# Design review: a minibinder for a Nocardioides GNAT family N-acetyltransferase

A phenylalanine on a target loop, with binder side chains gathered around it, was the most distinctive residue of this site. The target was a GNAT family N-acetyltransferase from Nocardioides, and the design was a 78-residue minibinder. All structures were predicted, and every verdict on binding was computed from them rather than measured.

Target sequence: MTTDAEETLDEATTQTVEVEDGTLEIRLAVTAEDVDAAAHLFENELRPDAVRRFLGHSQHHLLLAYDDDHPVGMLTVIELTYPDRGTEMFIYDMRVAETHRGRGIGHALLDALEPLARDTFCESVWVVTGTGDKNAGARATFKSRGAEEDAERVRYSWRTKVE

Starting binder sequence: MDELKKQINELVAEHKKLFKEYGEDSDDLETLQDLLNEIIIYRDDSALESLSEEEKQMLKNKIKKITLLHNAVIKKIQ

The starting binder met the target with helices 2 and 4. Helix 2 lay against target Arg52, Leu55 and the stretch from Gly56 to Ser58. Helix 4 ran from the phenylalanine, target Phe121, past target Leu28 and Val30 to a salt bridge with target Glu33.

## The faces of helices 2 and 4

The first candidate changed binder Asp28 to Leu, Leu35 to Tyr and Glu54 to Val, and it badly underperformed the starting design in silico. Asp28 had hydrogen-bonded to the backbone of target Ala32, Leu35 had rested on target Gly56, His57 and Ser58, and Glu54 had touched target Phe121. The variant could not be placed reliably. Leucine's side chain cannot make that hydrogen bond, and tyrosine may have crowded the loop, but neither effect was isolated.

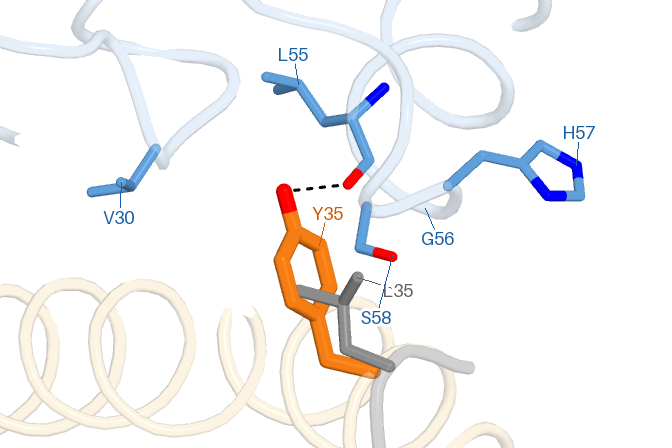
Binder Leu35 to Tyr beside target Gly56, His57 and Ser58, with the old side chain gray, the new one orange and target residues blue. Throughout, dashed lines are the polar contacts of just the one model drawn; the text follows the consensus of the predictions, so the two can differ.

Swapping binder Asp34 to Tyr, Glu54 to Pro and Ala72 to Leu was predicted to weaken binding greatly. Asp34 had formed a salt bridge with target Arg52, while Ala72 had only grazed target Thr31. No dependable binding arrangement emerged. Proline lacks the backbone hydrogen that helices use and could have disturbed helix 4 near target Phe121, though the added bulk at the other positions was also suspect.

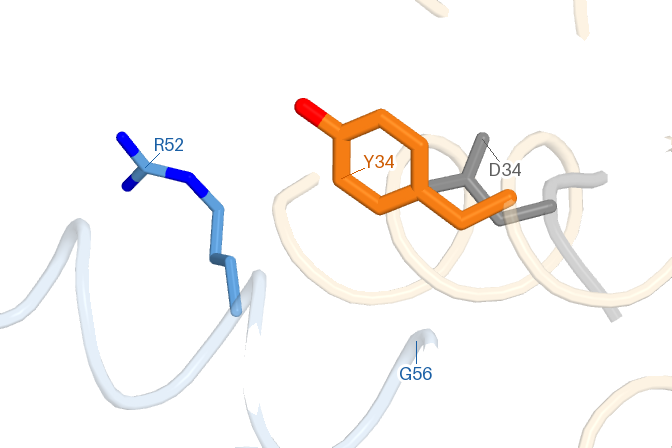
Binder Asp34 to Tyr with target Arg52 and Gly56.

A candidate with binder Glu30 to Asp, Thr31 to Lys and Asp34 to Glu came out far behind in the prediction. Binder Thr31 had sat against target Leu55, with Glu30 just within reach of target Arg52 and Asp34 paired to it. The variant's position on the target was uncertain. Both acidic swaps preserved charge, so a lysine beside a hydrophobic leucine was a plausible cause, although the altered reach of the acids may have contributed.

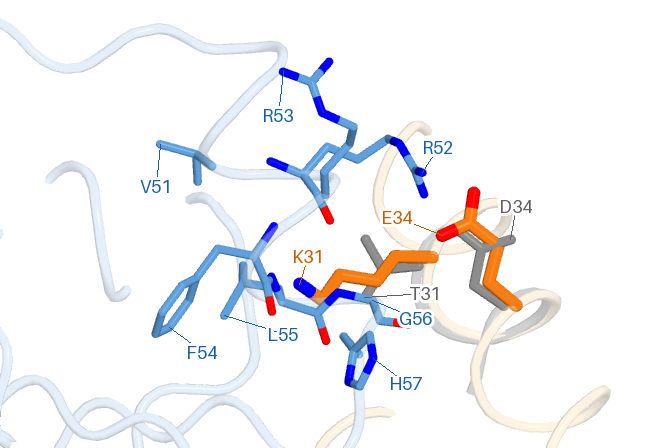
Binder Asp34 to Glu and Thr31 to Lys, overlaid on the earlier design's pose, near target Arg52, Leu55 and Gly56.

On helix 4, binder Gln57 to Asn and Leu69 to Met made the design much less likely to bind, by the model. Asn57 still reached target Phe121. Leu69 had covered target Val30 and Thr31, whereas Met69 met only Val30. Branched leucine perhaps filled that spot better than flexible methionine, but the shorter amide at position 57 could not be cleared of blame.

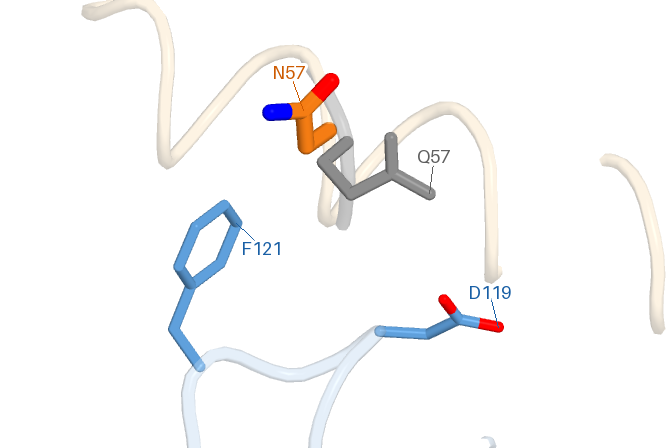
Binder Gln57 to Asn next to target Asp119 and Phe121.

## Around target Arg52

Binder Asp34 to Ser, made alone, came out about level in the prediction. Serine kept the contact with target Gly56 and gave up the salt bridge to target Arg52, which paired with binder Asp27 instead. Nearby acids on helix 2 thus seemed able to stand in for one another. The swap was not kept, and the starting design remained the current lead.

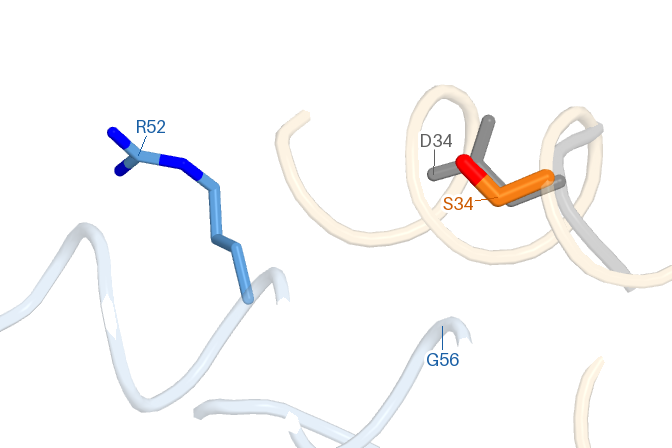
Binder Asp34 to Ser alongside target Arg52 and Gly56.

Changing binder Asp27 to Trp was predicted to impair binding. The aspartate had hardly reached target Arg52; the tryptophan lay against it, and binder Glu30 gained a salt bridge to the same arginine. Aromatic rings often sit well on arginine, so these added contacts did not explain the decline.

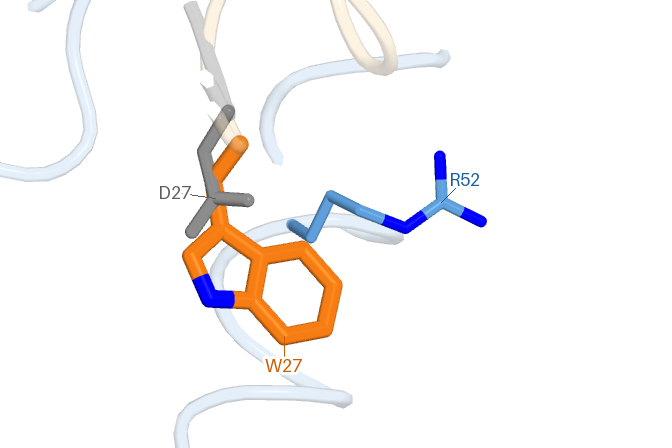
Binder Asp27 to Trp with target Arg52.

## Target Phe121 and the surface under helix 4

The pairing of binder Glu54 to Gln and Met58 to Ile outperformed the starting design in silico. Both positions touched target Phe121 before and after, so any gain presumably lay in the character of the contact. Glutamine removed a negative charge beside the ring, and isoleucine offered a stiffer hydrophobic surface than methionine. Either could have been responsible, and both were carried forward in the current lead.

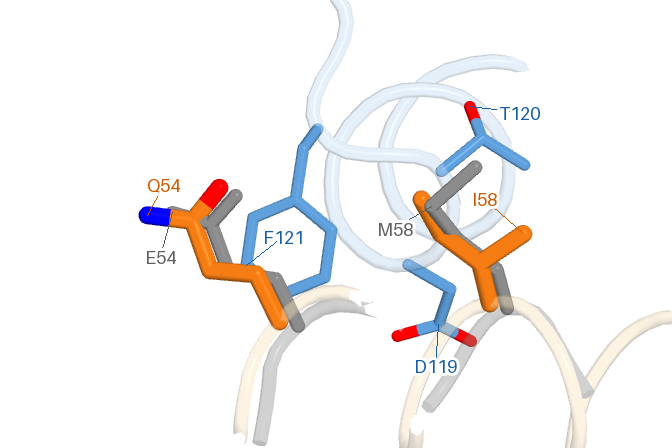
Binder Met58 to Ile and Glu54 to Gln near target Asp119, Thr120 and Phe121.

Against that lead, binder Glu38 to Met, Leu68 to Met and Lys75 to Leu fell far behind in the prediction. Glu38 had hydrogen-bonded to both the backbone and side chain of target Ser58, while Met38 merely leaned on target His57. Position 68 kept target Val30 but traded target Leu9 for Thr13 and Leu28, and position 75 had no lasting contact in either form. The lost hydrogen bonds were the likeliest cost, though that swap was not tested alone.

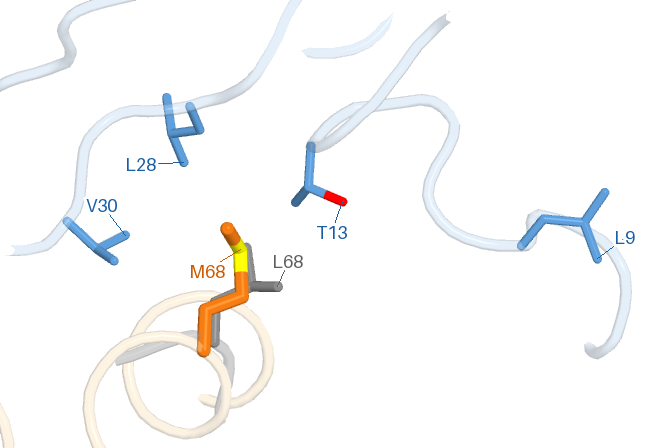
Binder Leu68 to Met among target Leu9, Thr13, Leu28 and Val30.

With binder Ile58 to Phe and Leu68 to Asp, binding was predicted to weaken sharply. Ile58 had rested on target Phe121, and Leu68 on target Leu9 and Val30. The model found no trustworthy placement for the variant. A carboxylate on that hydrophobic patch was probably costly, since it would shed water without gaining a partner, and the larger ring at position 58 may also have fitted poorly.

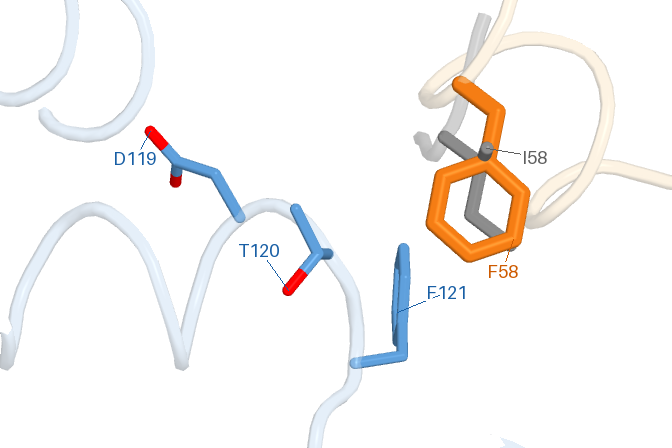
Binder Ile58 to Phe beside target Asp119, Thr120 and Phe121.

Another candidate took binder Gln54 to Arg and Lys65 to Leu, and it underperformed the current lead in silico. Arg54 stayed on target Phe121. Lys65 had lain along target Leu28 while hydrogen-bonding to target His61 and the backbone of target His60; Leu65 touched only target Ser58. This suggested that the spot suited a long carbon chain with a polar tip, although the new charge at position 54 might have mattered too.

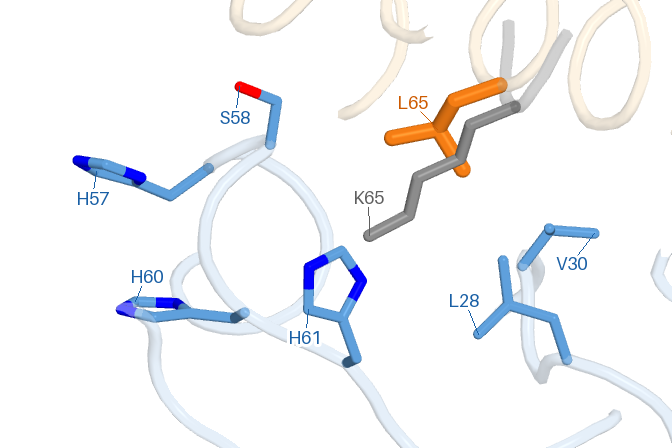
Binder Lys65 to Leu with target Leu28, Ser58, His60 and His61.

Binder Ile58 to Lys, Leu69 to Lys and Asn71 to Asp together were predicted to impair binding severely. Lys58 still met target Phe121, Lys69 kept target Val30 but lost target Thr31, and position 71 had no regular partner before or after. On helix 2, binder Asp27 took over the salt bridge to target Arg52 from Asp34, and binder Thr31 came against that arginine. Putting charges into two hydrophobic contacts was the most plausible explanation.

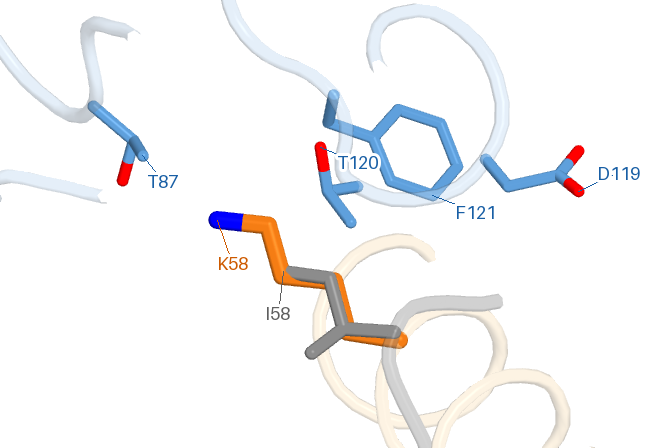
Binder Ile58 to Lys near target Thr87, Asp119, Thr120 and Phe121.

The combination of binder Asp34 to Asn, Lys65 to Asn and Thr67 to His was far less likely to bind, by the model. Asn34 stayed on target Gly56 while binder Asp27 again picked up target Arg52. Asn65 lost the hydrogen bonds to target His60 and His61 and scarcely reached target Leu28. New contacts from binder His67 to target Leu9 and binder Lys64 to target Ala12 did not compensate. Since serine had been tolerated at position 34, suspicion fell mainly on the loss of Lys65.

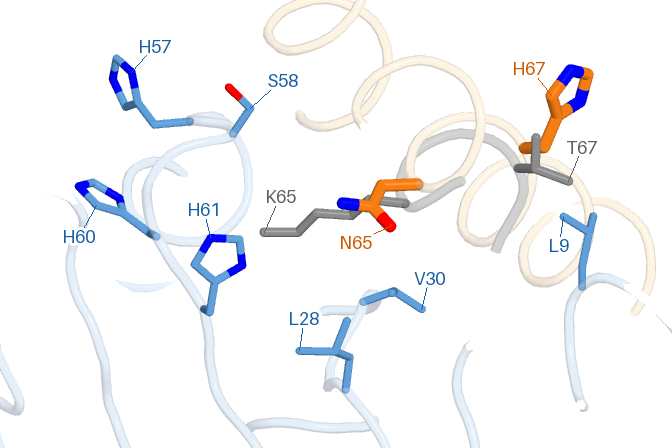
Binder Lys65 to Asn and Thr67 to His with target Leu9, Leu28, His60 and His61.

## Helix 2 along target Leu55 to Ser58

The single swap of binder Leu35 to Met came out behind the current lead in the prediction. Leucine had spanned target Gly56, His57 and Ser58, and methionine lost the histidine. Both side chains are hydrophobic and similar in size, so leucine's branched shape seemed to be what suited this loop.

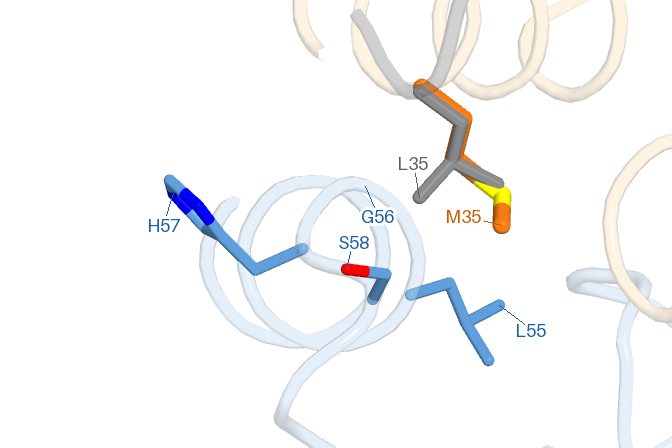
Binder Leu35 to Met beside target Leu55, Gly56, His57 and Ser58.

One helical turn away, binder Thr31 to Ile was predicted to strengthen binding. Threonine had touched target Leu55, and isoleucine kept that contact while also reaching target Arg52. The swap preserved branching near the backbone but replaced a hydroxyl with hydrocarbon, which probably matched the leucine and the arginine's carbon stem better. Ile31 became part of the current lead.

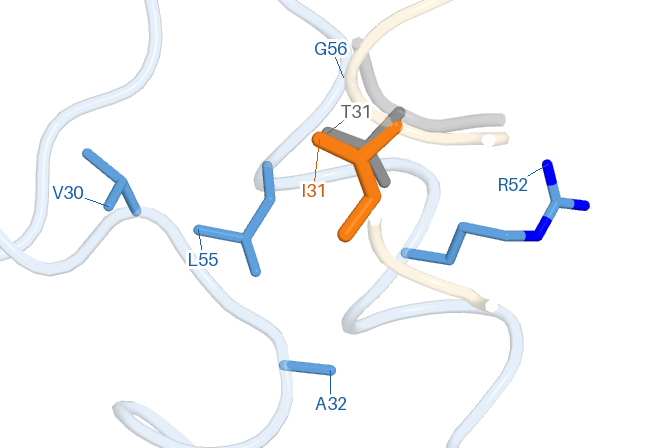
Binder Thr31 to Ile near target Arg52, Leu55 and Gly56.

## The margins and the C-terminal part of helix 4

A candidate carrying binder Leu32 to Met, Ile41 to Glu and Val73 to Ile came out ahead in the prediction. None of these positions held a consistent contact with the target before or after, so the contacts offered no explanation. An effect on the binder's own packing or surface was possible. All three swaps passed into the current lead.

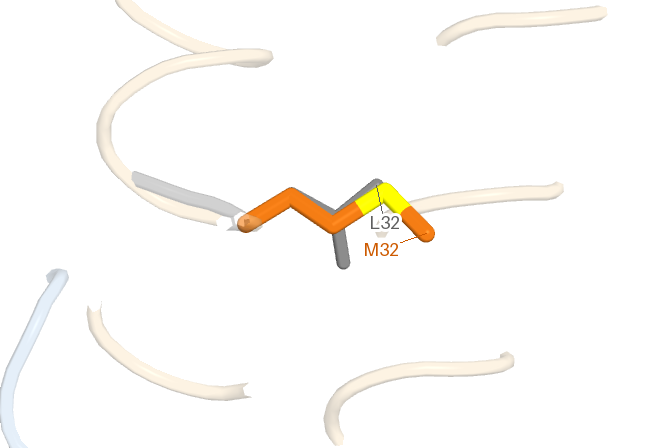
Binder Leu32 to Met, with no target residue near enough to be drawn.

Changing binder Glu3 to Trp, Leu69 to Phe and Lys76 to Tyr gave a design that underperformed heavily in silico. Trp3 only brushed target Ala5, from a position with no previous stable contact, and Phe69 kept target Val30 and Thr31. Tyr76 lost the salt bridge to target Glu33 and hardly touched it. Elsewhere, binder Asp28 let go of target Thr31 and Ala32, binder Lys62 left target Ser58, and binder Lys65 gained contacts with target Ser58 and His61. The lost charge pair, or a shift caused by the bulkier ring at position 69, may have been responsible.

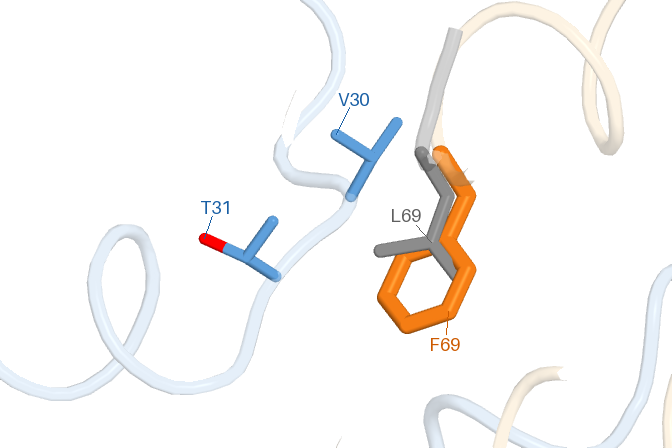
Binder Leu69 to Phe against target Val30 and Thr31.

## The interface as a whole

The best design overall carried binder Thr31 to Ile, Leu32 to Met, Ile41 to Glu, Glu54 to Gln, Met58 to Ile and Val73 to Ile. It came out far ahead of the start in the prediction, and its interface was modelled with confidence.

Final binder sequence: MDELKKQINELVAEHKKLFKEYGEDSDDLEIMQDLLNEIIEYRDDSALESLSEQEKQILKNKIKKITLLHNAIIKKIQ

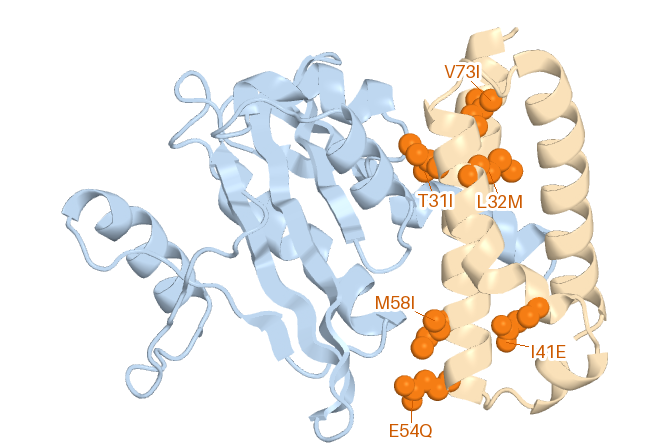
The whole final complex, with the target pale blue, the binder pale orange and side chains that differ from the start as orange spheres.

On binder helix 2, the predictions favored branched hydrophobic side chains: Ile31 against target Arg52 and Leu55, and Leu35 across target Gly56 to Ser58. Single swaps supported both. The acid paired with target Arg52 appeared interchangeable, with binder Asp27 and Glu30 filling that role in the end. The favored designs also kept hydrogen bonds from binder Asp28 to the backbone of target Ala32 and from binder Glu38 to target Ser58.

On binder helix 4, where the evidence came from combined swaps, the predictions favored uncharged Gln54, Gln57 and Ile58 around target Phe121, and Leu68 and Leu69 over target Val30. They also favored binder Lys65 reaching target His60 and His61, and binder Lys76 paired with target Glu33. The changes to avoid, by the model, were charges at binder positions 31, 58, 68 and 69, methionine in place of the contacting leucines, tryptophan at position 27, and side chains too short or too nonpolar to keep the hydrogen bonds.